Scientist: The target is a phosphoesterase from Eubacteriales: MIDAENRKVKKRILIISDSHRHSEYVKVAIDKSGPFDMLIHLGDIEEDPAKIREWAGCPCYFVRGNCDYDNKLQMCHIINLPPHRIFAVHGHRYSIREDTLRLEYAAKEVGCDIALFGHTHVPYIFEAPDIKIVNPGSCALPRQYDRKKTYVVLEQDEAGDVKFTFCNLDRAE

The starting design is a 69-residue minibinder: QRYEDYTPEQQAELERIQAKDGKNYQKMKRYLVEEKGVDEEALAKRYEERKEKKIARKFEEYLARQAAQ

This is the structural model for those sequences.
């Protein structure tokens, strides 16, 4: 019997957001949960991402958030993770405080089956056969009830299936 | 925690969140259906799948802000 839980992990991706001048918290996540094949930061960095690139030691994607004034940062990344495609945005232009429907259909319009967003500082996951929608929360300024600083590890197995694990910086649990 | 266990102020806030959610959905439905051509029945299904959890989260955020004051 082949069980999905026994499949080997082939790719590990750090998904992190809303660090708000605390790039050192991204380093903590890398040290705690690394190594990673890719890092995706969903915006509101508010400082030069160069150190994060150095710490990660892997390809990095940086999305422009509403507090980022660096016009070199892209508002959207479409990232290939075959057989998947990832739509990565900050979210502030998708009415994300109201719901994720605009985001879902924007992602589908460009052929993505994974949509990533930040902005709300609140962890979120919705999974359906045709799309997965994830917010890692804030690694710096959490707004949900438990106030834990969070990030997400995306693991892709040898069959291409993806799993999202919510992690926190404050302590091991 | 049950609805009946909330204070009248908390119950009113939950009702305000629900009403605002309905108004926001109607605006978003108009945009997605009329301008983007999204199927209205499929959209309604997606909205209903997420509605309860979304409203609960917004209300929990309200309660958390009250507890922090």
């Amino acid at each position: 019997m082949i069980d999905a839980e026994n499949r080997k992990v082939k790719k590990r991706i750090l998904i992190i957001s809303d660090s708000h001048r605390h790039s050192e918290y991204v380093k903590v996540a890398i040290d705690k949960s690394g190594p990673f094949d890719m890092l995706i930061h969903l915006g509101d960095i508010e400082e030069d991402p160069a150190k994060i690139r150095e710490w990660a030691g892997c390809p990095c994607y940086f999305v422009r958030g509403n507090c980022d004034y660096d016009n070199k940062l892209q508002m959207c990344h479409i990232i290939n993770l075959p057989p998947h495609r990832i739509f990565a945005v900050h979210g502030h232009r998708y009415s994300i405080r109201e719901d994720t429907l605009r985001l879902e259909y924007a992602a589908k319009e460009v052929g993505c089956d994974i949509a990533l967003f930040g902005h709300t500082h609140v962890p979120y996951i919705f999974e359906a056969p045709d799309i997965k929608i994830v917010n890692p929360g804030s690694c710096a300024l959490p707004r949900q009830y438990d106030r834990k600083k969070t990030y997400v590890v995306l693991e892709q197995d040898e069959a291409g299936d993806v799993k999202f694990t919510f992690c926190n910086l404050d302590r091991a649990e | 925690q049950r609805y009946e266990d909330y204070t009248p102020e908390q119950q009113a806030e939950l009702e305000r969140i629900q009403a605002k959610d309905g108004k926001n959905y109607q605006k978003m439905k108009r945009y997605l259906v009329e301008e983007k051509g999204v199927d209205e029945e499929a959209l309604a299904k997606r909205y209903e799948e997420r509605k309860e959890k979304k409203i609960a989260r917004k209300f929990e955020e309200y309660l958390a802000r009250q507890a922090a004051q």

How does it sit?

Colleague: Two binder helices and their connecting loop cover the target helix bearing L101 and Y105, reaching the loops and strands beside it. Binder Y25, M28, L43 and Y47 surround target L101, while L32, V38 and L43 meet Y105. Binder K36, R46, R50 and K54 pair with acidic target side chains. Every residue we discuss numbered above 69 is the target's. The structures and the effects on binding are all computational judgments, with nothing measured.

Scientist: In the first round, does Y25→F compromise binding? That tyrosine in the first helix rests against target L101.

Colleague: No, it is predicted to match the starting design, which remains the incumbent. Phenylalanine keeps the L101 contact, so the hydroxyl seems dispensable.

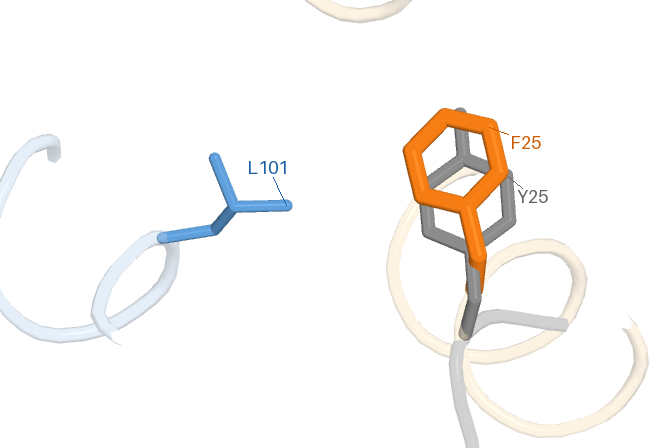
Y25→F beside target L101, with the old side chain gray, the new one orange and target residues blue. Here and below, any dashes link polar atoms that lie close in one sampled model; the text goes by what most predictions agree on, which may be fewer bonds.

Scientist: Is A42→L/R46→S harmful or helpful? In the second helix, A42 grazes Y105, while R46 forms salt bridges with E104 and D130 near the like-charged K108.

Colleague: Very harmful, by prediction, so the incumbent stays. No reliable bound arrangement emerges. Serine cannot replace those salt bridges, and leucine might crowd Y105, but either mutation could be responsible.

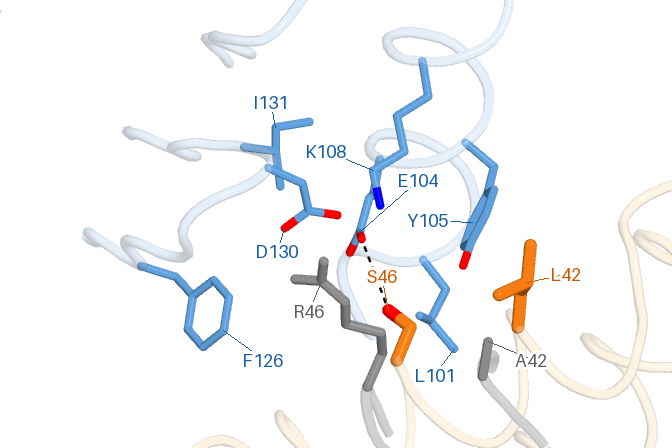
A42→L/R46→S near target E104, Y105, K108 and D130.

Scientist: Predict the effect of D21→R/Y31→Q on complex formation. In the first helix, D21 brushes E98 and Y31 lies against R102.

Colleague: It is predicted to be disfavoured, and both mutations are dropped. R21 hydrogen-bonds to the E98 backbone and Q31 to R102, but Y25 leaves L101 and K54 loses its salt bridge to D99. The new polar contacts may not repay those losses and the missing aromatic ring.

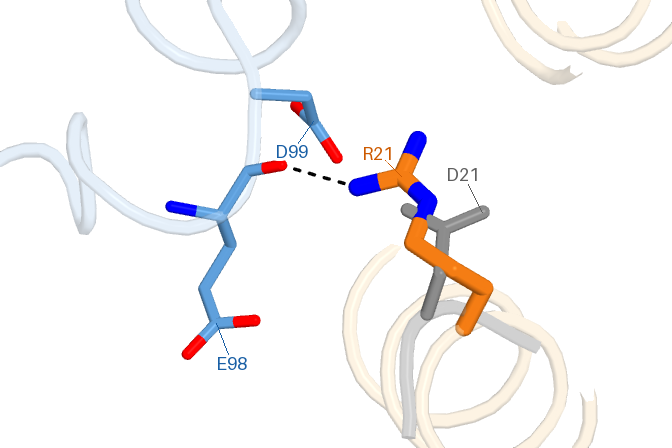
D21→R beside target E98 and D99.

Scientist: What is the expected effect of Y25→E/K54→E? Y25 touches L101, and K54, in the second helix, pairs with D99 and hydrogen-bonds to the E98 backbone.

Colleague: Essentially none is expected, so the incumbent holds. E25 makes no lasting contact, while E54 lies against D99 and Y124 and hydrogen-bonds to the latter. Binder N24 gains a hydrogen bond to D99, and K53 settles against Y124. This rearrangement may offset the lost interactions.

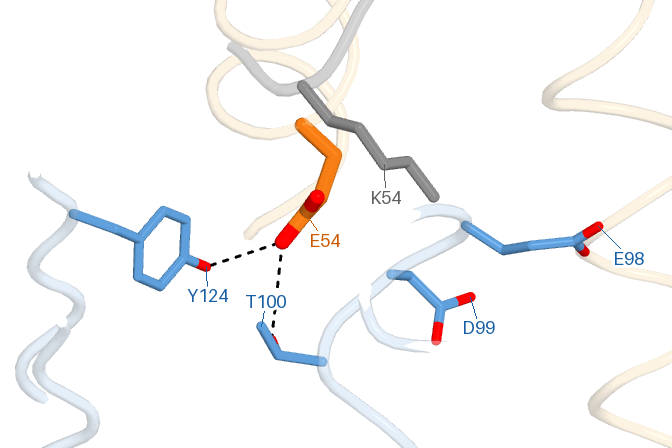
K54→E among target E98, D99, T100 and Y124.

Scientist: Does R50→K/E61→Q compromise binding? In the second helix, R50 hydrogen-bonds to T100, pairs with E104 and leans on F126. E61 only skims V122.

Colleague: No, it is a predicted improvement and becomes the incumbent. K50 keeps those interactions, and Q61 has no persistent partner. Lysine's smaller tip may fit better, or removing a negative charge may suit this acidic site, but the contacts don't settle it.

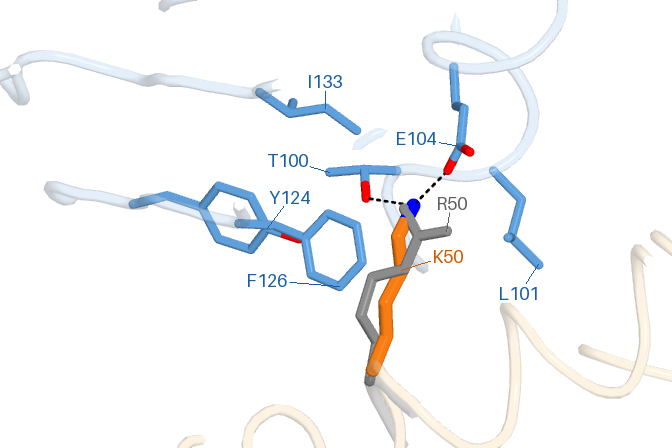
R50→K near target T100, L101, E104 and F126.

Scientist: Is Y31→F/R57→M harmful or helpful? Y31 rests on R102, and R57, in the second helix, has no regular target contact.

Colleague: Helpful, according to the prediction, and both carry forward. F31 stays on R102, and M57 packs against Y124. Binder K53 and K58 gain hydrogen bonds to the backbones of I125 and E98, respectively. Methionine's flexible, nonpolar chain plausibly suits the tyrosine ring, though F31 may also contribute.

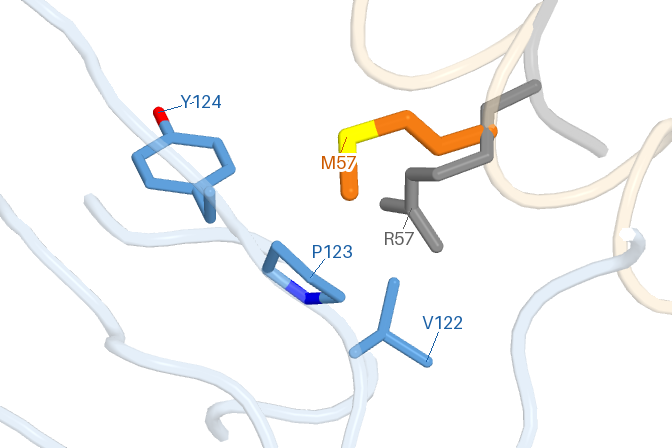
R57→M beside target V122, P123 and Y124.

Scientist: How does K50→R/A68→L affect complex formation? K50 now touches T100, L101, E104 and F126, while A68, near the binder's end, grazes R147.

Colleague: It is predicted to be disfavoured, so the incumbent stands. Arginine keeps the polar interactions and F126, but both it and binder R46 lose their packing against L101. L68 still only grazes R147. Both rounds at position 50 are consistent with lysine fitting better, although neither tests it alone.

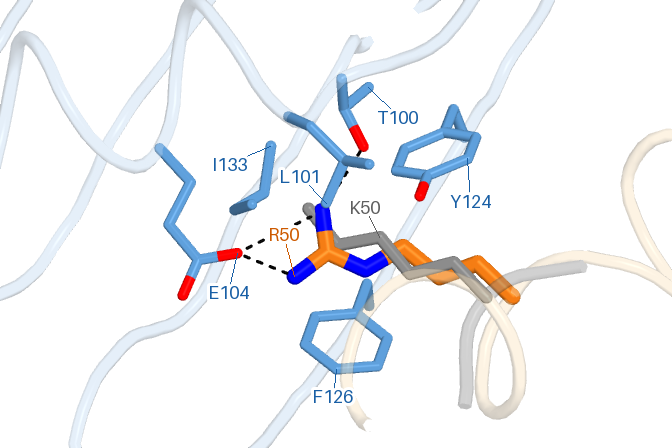
K50→R near target T100, L101, E104 and F126.

Scientist: What should I expect from M28→A? This first-helix methionine presses against L101 and R102.

Colleague: It is expected to enhance binding, giving a new incumbent. Alanine only brushes D99 and R102. Binder N24 trades its hydrogen bond with E98 for packing, and K54 loses its salt bridge to D99. The contacts don't explain the gain, which belongs to this one mutation. Perhaps methionine crowds the interface, or alanine steadies the helix.

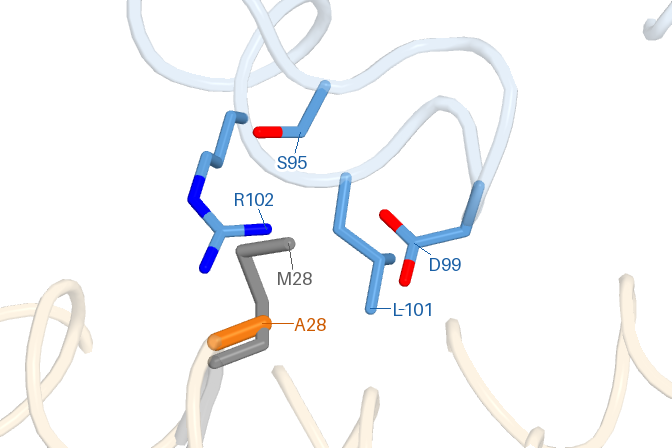
M28→A near target D99, L101 and R102.

Scientist: Does L43→V/Y47→A compromise binding? Both second-helix residues touch L101, and L43 also meets Y105.

Colleague: Yes, it is predicted to, and neither is kept. V43 retains Y105 but no longer reaches L101. A47 still touches L101, and binder A28 now does too, while A64 loses its contact with Y145. Shrinking both side chains probably leaves the target leucine less snugly enclosed.

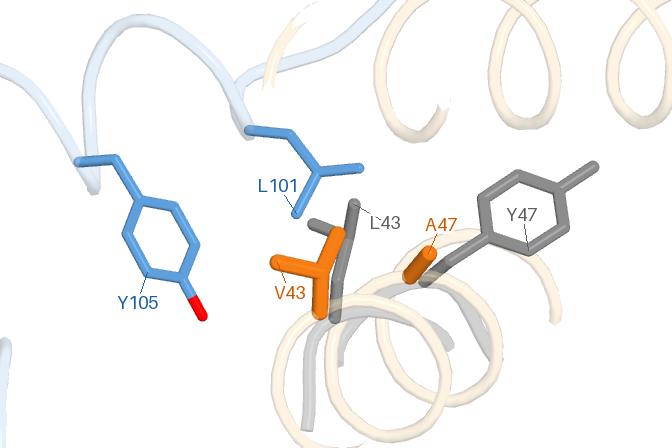
L43→V/Y47→A beside target L101 and Y105.

Scientist: Is K27→R harmful or helpful? K27, in the first helix, forms a salt bridge with E98.

Colleague: Neither, by prediction, so lysine stays. Arginine makes the same bridge, suggesting that either positive side chain serves here.

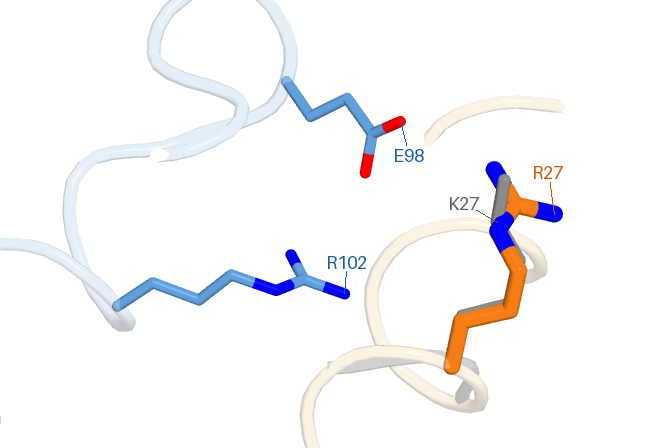
K27→R near target E98 and R102.

Scientist: What does K53→A/R65→W do to complex formation? In the second helix, K53 hydrogen-bonds to the I125 backbone, and R65 has no lasting target contact.

Colleague: It is predicted to leave it about the same, and the incumbent remains. Neither new residue engages the target steadily, while K54 gains a hydrogen bond to the E98 backbone. The bond to I125 appears expendable or replaceable.

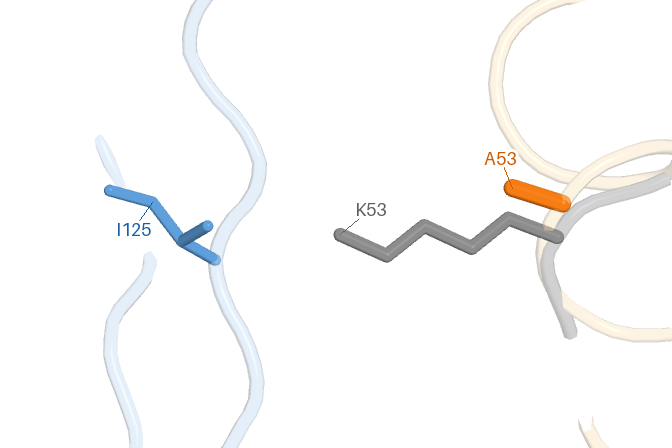
K53→A beside target I125.

Scientist: What is the expected effect of K23→R/Q61→S? K23, in the first helix, has no consistent partner, and Q61 skims V122 and R143.

Colleague: Little or none is expected, so neither carries forward. Neither replacement holds a target contact, as fits positions outside the main interface.

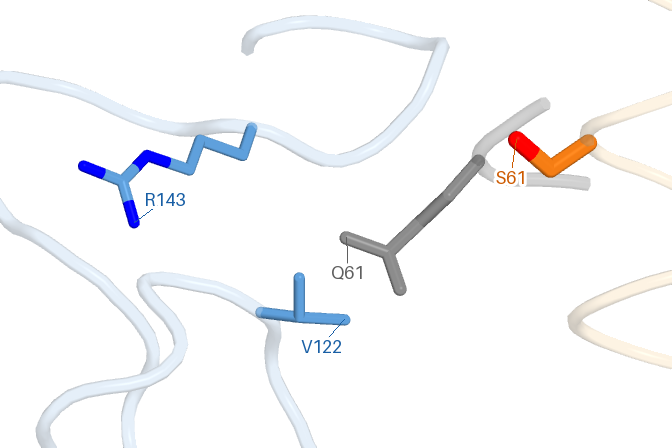
Q61→S near target V122 and R143.

Scientist: Does V38→Y compromise binding? This valine in the connecting loop sits against Y105.

Colleague: Yes, the prediction is for weaker binding, and valine stays. Tyrosine keeps Y105 and adds a hydrogen bond to E109, so the contacts alone don't account for it. The bulky ring may strain the loop or disturb how the helices sit.

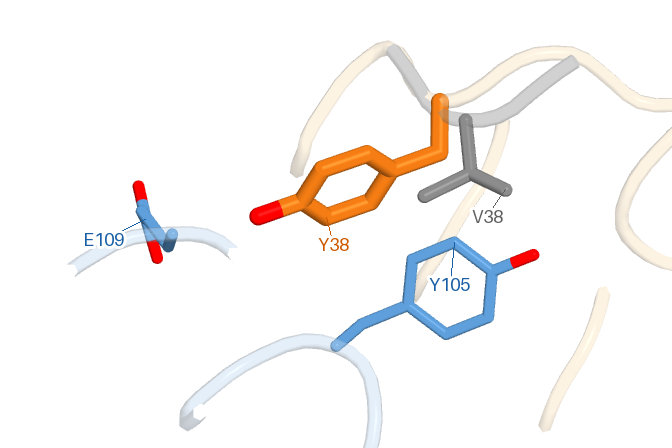
V38→Y beside target Y105 and E109.

Scientist: Is E49→N/A67→V harmful or helpful? In the second helix, E49 lies against F126, and A67 has no steady contact.

Colleague: Harmful, as modelled, leaving the incumbent in place. The shorter asparagine scarcely reaches F126, and V67 finds no partner. Lost packing may matter, but both replacements are also poorer helix formers than the originals.

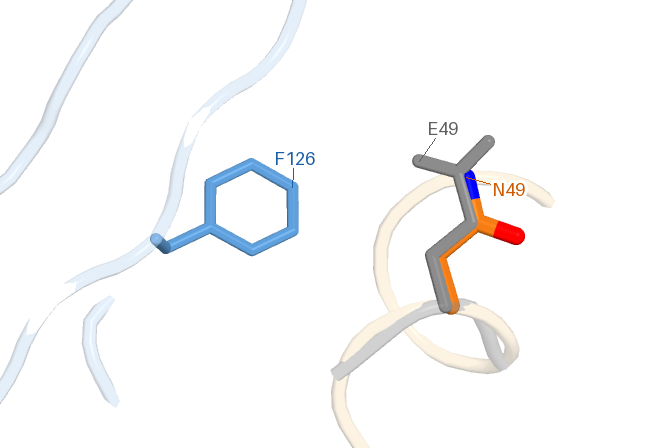
E49→N beside target F126.

Scientist: Predict complex formation with Y47→M, replacing the tyrosine against L101.

Colleague: It is predicted to be strongly disfavoured, so tyrosine stays. Methionine still touches L101, but binder L43 and R46 lose their packing there, and K54 comes away from D99. The rigid ring may organize its neighbours around L101, which would also fit the setback when alanine occupies this position.

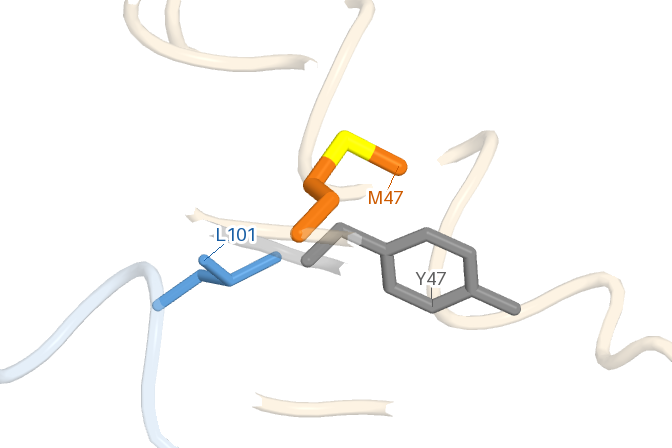
Y47→M beside target L101.

Scientist: What is the expected effect of V38→Y/R65→W? V38 rests on Y105, and R65 has no persistent contact.

Colleague: It is expected to diminish binding greatly, and the pair is rejected. Y38 touches Y105 and E109, hydrogen-bonding to the latter. W65 just brushes Y145, which binder A68 now packs against. Y38 is unfavourable alone, and W65 seems to compound that despite being tolerated alongside K53→A. The contacts don't show why.

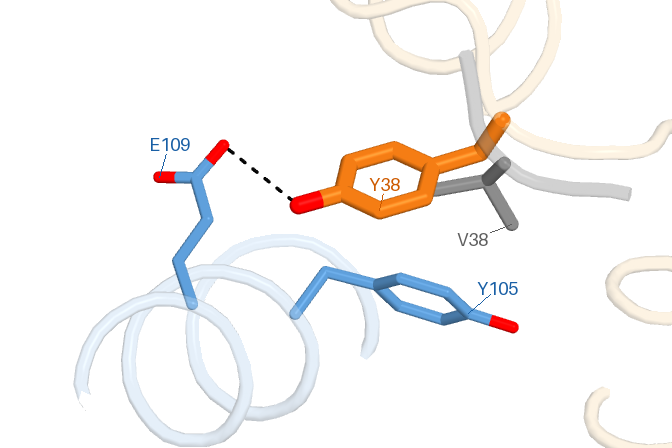
V38→Y near target Y105 and E109.

Scientist: Which design comes out best overall?

Colleague: The one carrying M28→A/Y31→F/R50→K/R57→M/E61→Q. It is predicted to bind far better than the start, with a confidently modelled interface.

Its sequence is: QRYEDYTPEQQAELERIQAKDGKNYQKAKRFLVEEKGVDEEALAKRYEEKKEKKIAMKFEQYLARQAAQ

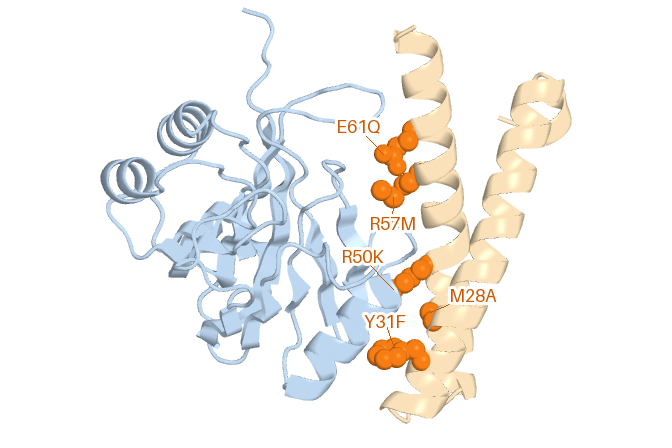
The whole final complex, with the target pale blue, the binder pale orange and side chains that differ from the start as orange spheres.

Scientist: So what does this target want from a binder?

Colleague: The predictions favor close nonpolar packing around target L101 and Y105, supplied by binder L32, V38, L43 and especially the aromatic Y47. Position 28 does better with alanine than methionine. Around that patch, they favor positive side chains facing the target's acids: R46 at E104 and D130, K50 at E104, K36 at E109, and lysine or arginine at 27 for E98. E49 against F126 and M57 against Y124 extend the packing, though support for them, as for R46 and K50, comes from paired mutations. Binder positions 23, 25, 53, 54 and 61 look more forgiving.

The predictions argue against replacing the ring at 47, putting tyrosine at 38, shortening 43 and 47 together, or removing R46 while enlarging 42. An extra hydrogen bond is no guarantee of better predicted binding, and the fit around L101 and Y105 appears to matter more.